# Side-chain substitutions in a minibinder against a bacterial sulfur carrier protein

The site on the bacterial thiamin biosynthesis sulfur carrier protein posed a mixed chemical problem. Its strands placed hydrophobic side chains beside glutamates, and its glycine-rich tail offered mostly backbone. A binder had to cover nonpolar surface while leaving charges and peptide groups with partners or access to water.

Target sequence: MLTLTVNGKTRTYHNLASLSDLLQQLQFDPERVAIEYNGTIVTRDRFATTALHTGDRVEIVQFVGGG

Starting minibinder, 94 residues: SKSTYSSKDVKKLLKKLQKKGIKFFVELKGKILKPKLIDKKGSLTPKQRKKVKKLANKEQVLLKGKPSKDEIRRKARILAKTFIQNAAKIILGV

A model of the two together, with the target as the first chain:
């Protein structure tokens, strides 16, 4: 059980440990997002290995452009 | 290559790009935040310019609903940081 602030909203989350887990629960496409984790931009290759802890702040911004 | 970037890291990259005559900003056009890069000195090769243009087209953000000015500023800041570090990989090889 983790208490996170995601996009300015503080909530309790269950059954998650990483940024990848958070994106899955919130139904974000991990290939189409930018994430700022506690003030630091985290690239997609680190989403699965970036552990979350109570008090963490996560900003998720979804891209809509096409390549 | 670096997989996480602090705001201080991004500022260093921006300063290096600026020394090459590269200007960066985020434009709000309708409801879409778009990163922009201007190469004032022609420092980019055609290959780099093509890659940067593709990156800019990919990294656009749609503002849904009626976002506050604070929300727009926050999303623009994150978009700017993300674009600068990815553009620096193309331009500076970092």
């Amino acid at each position: 059980m983790l208490t996170l602030t995601v996009n300015g909203k503080t909530r309790t989350y269950h059954n998650l440990a990483s940024l990848s887990d958070l994106l899955q629960q919130l139904q974000f496409d991990p290939e189409r997002v930018a994430i700022e984790y506690n003030g630091t931009i985290v690239t997609r290759d680190r989403f699965a290995t970036t552990a979350l802890h109570t008090g963490d702040r996560v900003e998720i911004v979804q891209f809509v452009g096409g390549g | 290559s670096k997989s996480t970037y602090s705001s201080k890291d991004v500022k260093k990259l921006l300063k290096k790009l600026q020394k090459k005559g590269i200007k960066f900003f985020v434009e709000l056009k309708g409801k879409i935040l778009k990163p922009k890069l201007i190469d004032k000195k022609g420092s980019l090769t055609p290959k780099q310019r093509k890659k940067v243009k593709k990156l800019a087209n990919k990294e656009q953000v749609l503002l849904k609903g009626k976002p506050s000015k604070d929300e727009i500023r926050r999303k623009a800041r994150i978009l700017a940081k993300t674009f600068i570090q990815n553009a620096a990989k193309i331009i500076l090889g970092v």

All structures and effects on binding were computed, and none was tested by experiment. Each round made one substitution in the baseline, meaning the best design up to that point.

## Round 1: K58Y

Judged against the starting design, the K58Y variant's predicted hold on the target was far firmer. The lysine, in binder helix 2, had only grazed target F63, G65 and G66. Tyrosine lay against target F63, G66 and G67, hydrogen-bonded to the backbone of target E31, and paired its own backbone with target G65. Elsewhere, binder R74 gained a hydrogen bond to the backbone of target N7.

A ring tipped with a hydroxyl probably suited this spot because it could rest on flat, glycine-rich backbone while reaching a polar partner. K58Y entered the baseline.

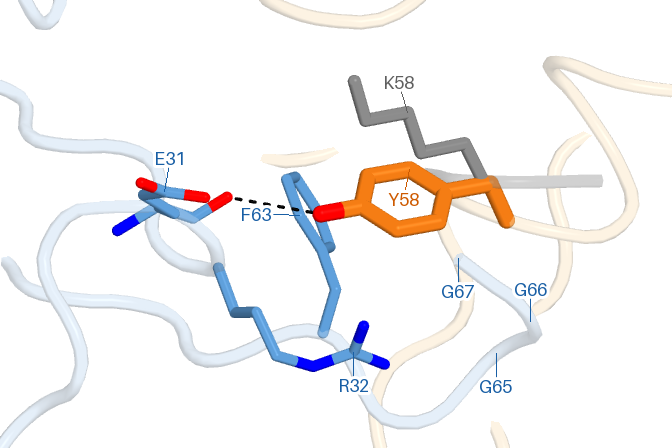
K58Y with target E31, R32, F63 and G65 to G67, showing the old side chain in gray, the new one in orange and target residues in blue. These views use one predicted model apiece and draw its polar contacts as dashes; the text goes by what most predictions agree on, which may be fewer bonds.

## Round 2: V61E

As a result of V61E, much of the predicted affinity was lost. The binder's loop valine had rested on target V61 and F63. Glutamate kept only the contact with target V61, and although binder L79 now touched target F63, binder Y58 lost its backbone bond to target G65. The likely cost was stripping water from a carboxylate beside a nonpolar patch. The baseline kept valine.

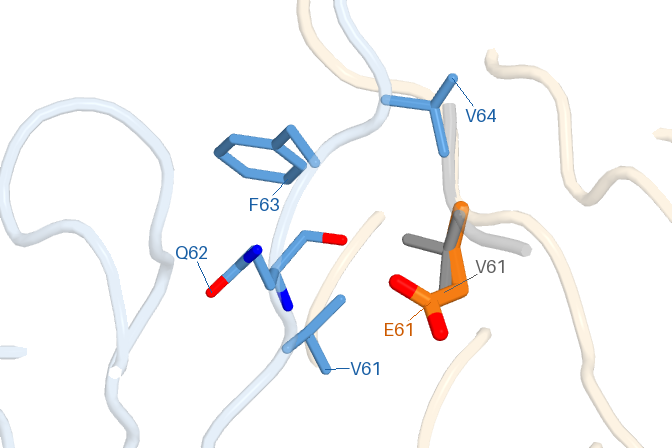
Binder V61E beside target V61, Q62, F63 and V64.

## Round 3: I78R

On a quick pass, I78R seemed to hurt modelled binding badly. Isoleucine, in binder helix 3, had fitted against E36, E59 and V61 on the target's strands. Arginine could not be placed reliably, leaving no new contacts to interpret. Its charge might have complemented the glutamates, but the side chain was plausibly too long for the space. The substitution was dropped.

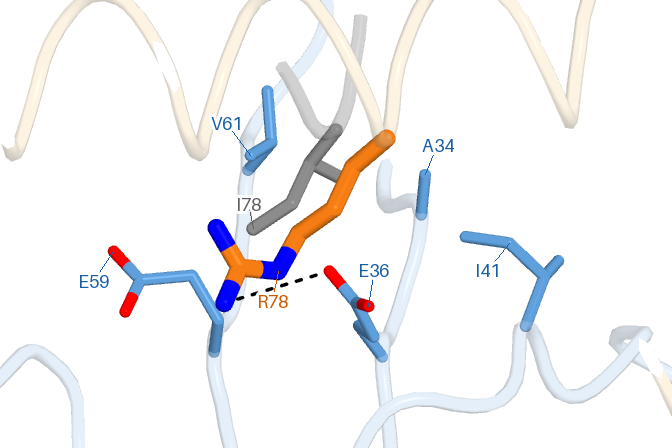
I78R among target A34, E36, I41, E59 and V61.

## Round 4: Y58L

Compared with the baseline, the Y58L variant had a looser predicted hold. Leucine made a backbone hydrogen bond to target R32 but reproduced none of tyrosine's contacts with target E31 or the tail. Binder R74 also stopped packing against target E59. Hydrophobicity alone apparently could not replace a flat ring with a polar tip, and tyrosine stayed.

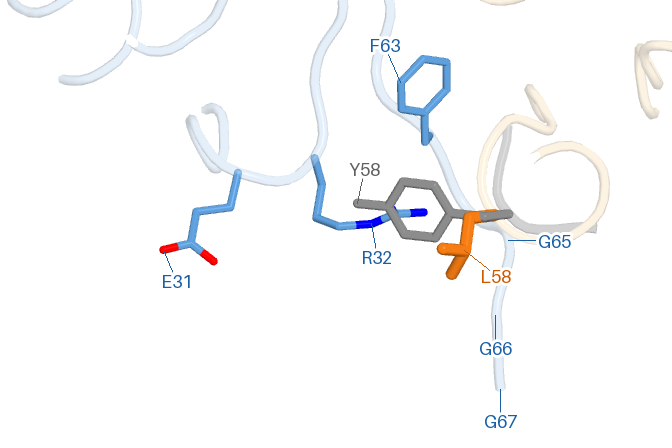
Y58L near target E31, R32, F63 and G65 to G67.

## Round 5: Y58H

With Y58H, computed affinity toward the target fell. Histidine still lay against target G66 and G67, and its backbone paired with G66 in place of G65. It lacked tyrosine's contacts with target E31 and F63, and binder R74 lost its bond to target N7. The smaller ring probably could not span both the tail and the loop carrying target E31. The baseline was unchanged.

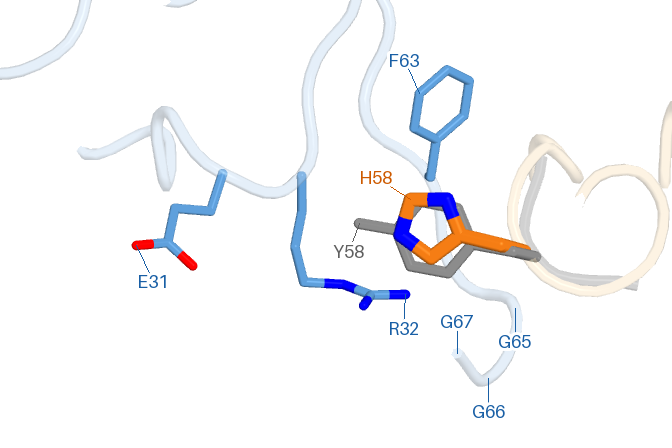
Y58H alongside target E31, R32, F63 and G65 to G67.

## Round 6: I78V

A first look at I78V suggested that it helped predicted binding. Valine, one carbon smaller, retained isoleucine's contacts with target E36, E59 and V61 and added target A34. Binder K75 gained a salt bridge to target E59 and a hydrogen bond to the backbone of target I60, while binder Y58 came off target G66.

Gaining contacts with a smaller side chain suggested that helix 3 had settled more snugly onto the strands. I78V was carried forward with K58Y.

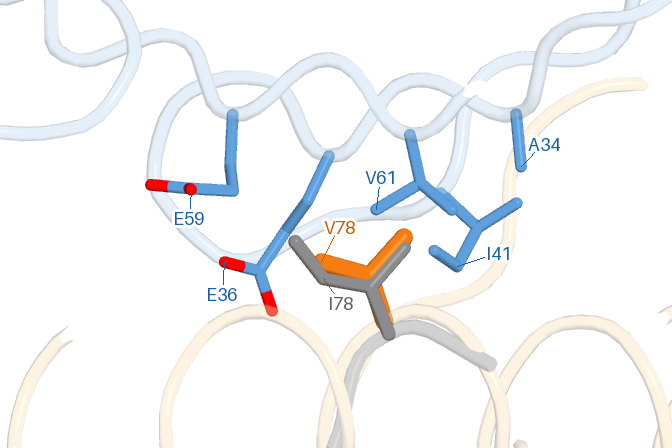
I78V facing target A34, E36, I41, E59 and V61.

## Round 7: Q60I

Against the new baseline, the Q60I variant's modelled hold was neither clearly firmer nor looser. This binder loop position bonded to target V64 backbone to backbone, which isoleucine did just as glutamine had. Binder Y58 lost its packing against target F63 without evident cost. Glutamine was retained.

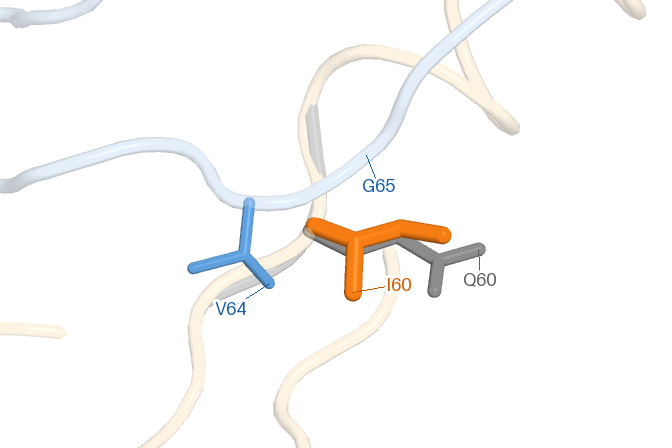
Q60I next to target V64 and G65.

## Round 8: F24I

After F24I, predicted affinity was about where it had been. Neither phenylalanine nor isoleucine, in binder strand 1, kept up any contact with the target, so this exchange of hydrophobic residues said little about the interface. It was not adopted.

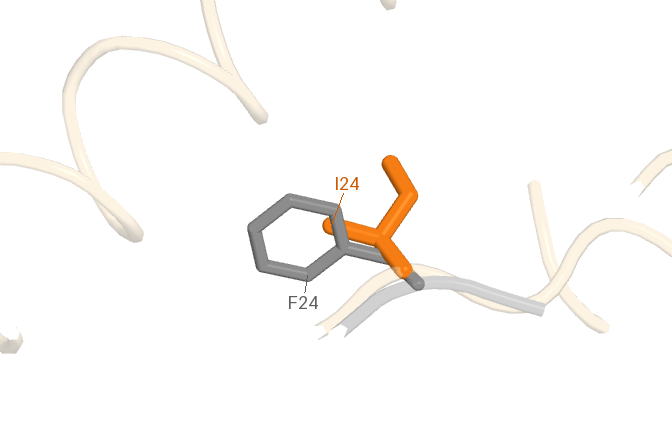
F24I, with no target residue near enough to be drawn.

## Round 9: Q60M

Q60M seemed neutral for computed binding. Methionine preserved glutamine's main-chain hydrogen bond to target V64 and added nothing, again suggesting that the side-chain amide was dispensable. The baseline stood.

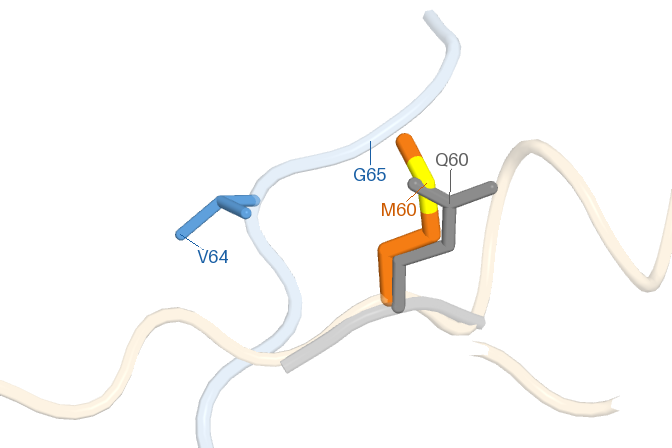
Q60M beside target V64 and G65.

## Round 10: V78Y

Relative to the baseline, the V78Y variant's predicted hold was far looser. Valine had nestled among target A34, E36, E59 and V61, whereas the model gave no dependable placement for tyrosine. Crowding was the simplest inference, since it fitted the whole series: valine ranked above isoleucine, and the much larger arginine and tyrosine both fared very poorly. Valine stayed.

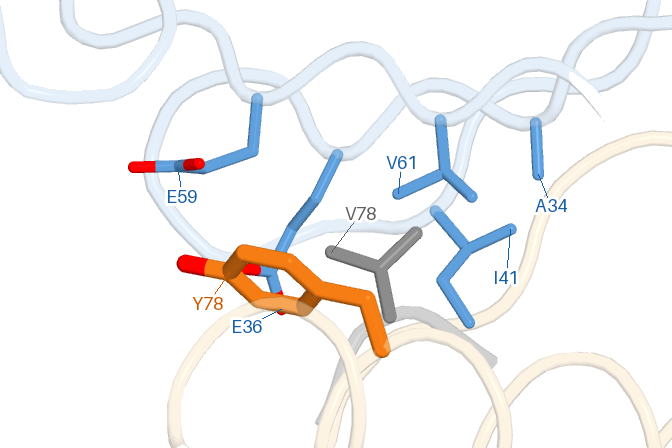
V78Y among target A34, E36, I41, E59 and V61.

## Round 11: Q85I

As a result of Q85I, predicted affinity was gained. Both residues, in binder helix 3, leaned on target I41, and the only change elsewhere was that binder T4 lost contact with target V42. The contacts alone therefore did not explain the gain. Possibly a branched hydrocarbon covered the target's isoleucine better than a polar amide, which is costly to remove from water. Q85I joined K58Y and I78V in the baseline.

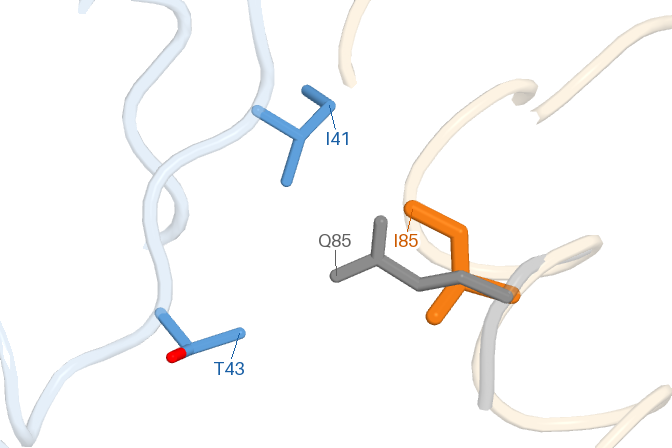
Q85I with target I41 and T43.

## Round 12: Y5F

On a quick pass, Y5F appeared to leave modelled binding about the same. Like tyrosine, phenylalanine in this binder loop paired its backbone with target I41 and rested against target T43. Neither contact seemed to need the hydroxyl. The baseline kept tyrosine.

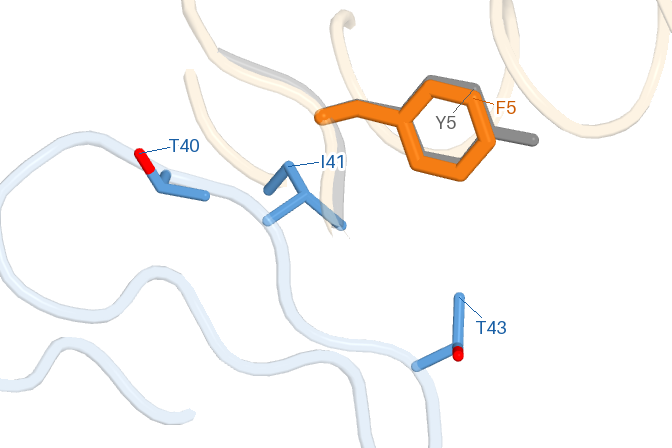
Y5F near target T40, I41 and T43.

## Round 13: Q60T

Judged against the baseline, the Q60T variant was predicted to hold about as firmly. Threonine maintained the backbone pairing with target V64. Binder Y58 lost its contact with target R32 and its backbone bond to target G65, which suggested that tyrosine's advantage did not hinge on those interactions. Q60T was not carried forward.

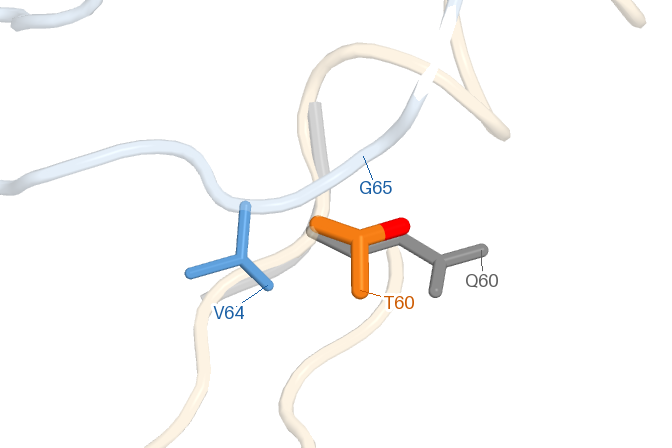
Q60T alongside target V64 and G65.

## Round 14: K81H

With K81H, computed affinity was neither appreciably gained nor lost. Lysine, in binder helix 3, had formed a salt bridge with target E36, bonded to the backbone of target G39 and touched target I41. Histidine kept only the last of these, while binder T4 regained target V42.

The polar contacts may have been worth little once competition from water was counted, and binder R77 remained available to pair with target E36. Lysine stayed.

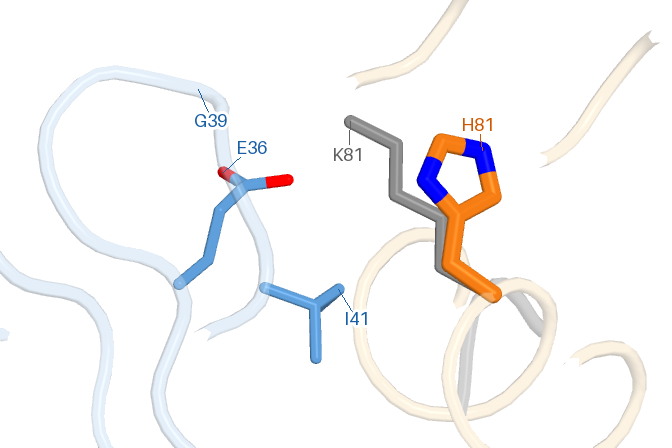
K81H facing target E36, G39 and I41.

## Round 15: V61W

A first look at V61W showed little change in predicted binding. Tryptophan kept valine's contact with target V61 but lost target F63, and binder L79 came to rest on both of those target residues.

Glutamate at this position had also given up target F63, yet had fared far worse. The contrast pointed to charge as the likelier problem in that round, because a bulky but largely nonpolar residue was tolerated. The baseline retained valine.

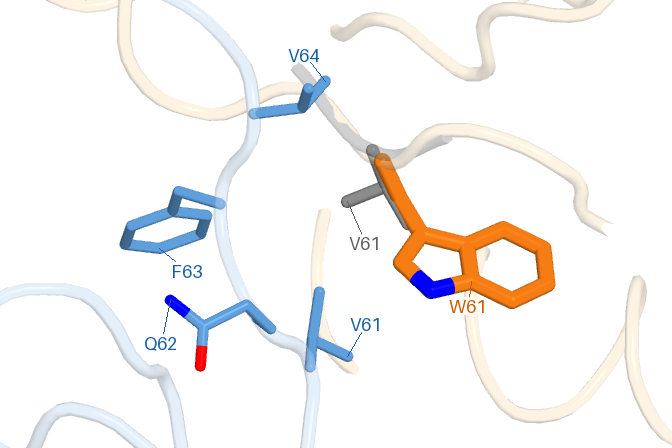
Binder V61W next to target V61, Q62, F63 and V64.

## Round 16: Q60I

Tried again on a baseline that now included Q85I, Q60I gave a predicted hold that was much the same. Isoleucine kept the backbone bond to target V64 and also touched target G65. Binder K75 gained a hydrogen bond to target N7 but came away from target V61. These shifts brought no evident net benefit, and glutamine remained.

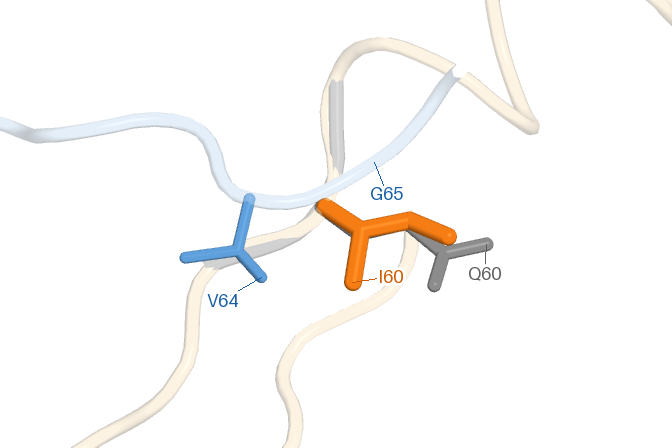
Q60I with target V64 and G65.

## The final design

The best design in the series carried K58Y, I78V and Q85I. It ranked far above the start in predicted binding, and its interface was modelled with confidence.

Final sequence: SKSTYSSKDVKKLLKKLQKKGIKFFVELKGKILKPKLIDKKGSLTPKQRKKVKKLANYEQVLLKGKPSKDEIRRKARVLAKTFIINAAKIILGV

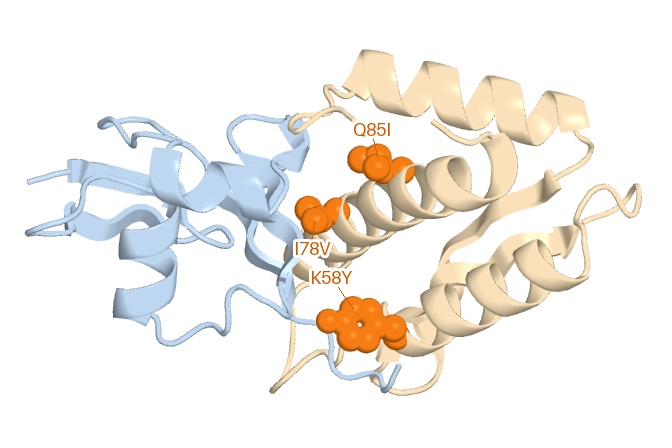
The whole final complex, with the target in pale blue, the binder in pale orange and the side chains that differ from the start as orange spheres.

## What this target wanted from a binder

On the target's strands, the predictions favored a closely fitting helix. Binder position 78 did best with a small, nonpolar valine against target A34, E36, E59 and V61, and position 85 did better with isoleucine than glutamine over target I41. Around them, binder R74 and K75 paired with target E59, and binder R77 and K81 with target E36. Of these basic residues only K81 was varied, and histidine served about as well.

At the target's tail, the predictions favored tyrosine at binder position 58, linking target F63 and the backbone of target E31, and a hydrophobic residue at binder position 61. Backbone hydrogen bonds joined binder S3, Y5 and Q60 to target T43, I41 and V64, respectively, and the side-chain changes tried at positions 5 and 60 made little difference.

The choices to avoid, by the same predictions, were long or bulky side chains at binder position 78, a negative charge at position 61 and, less severely, leucine or histidine in place of the tyrosine at position 58.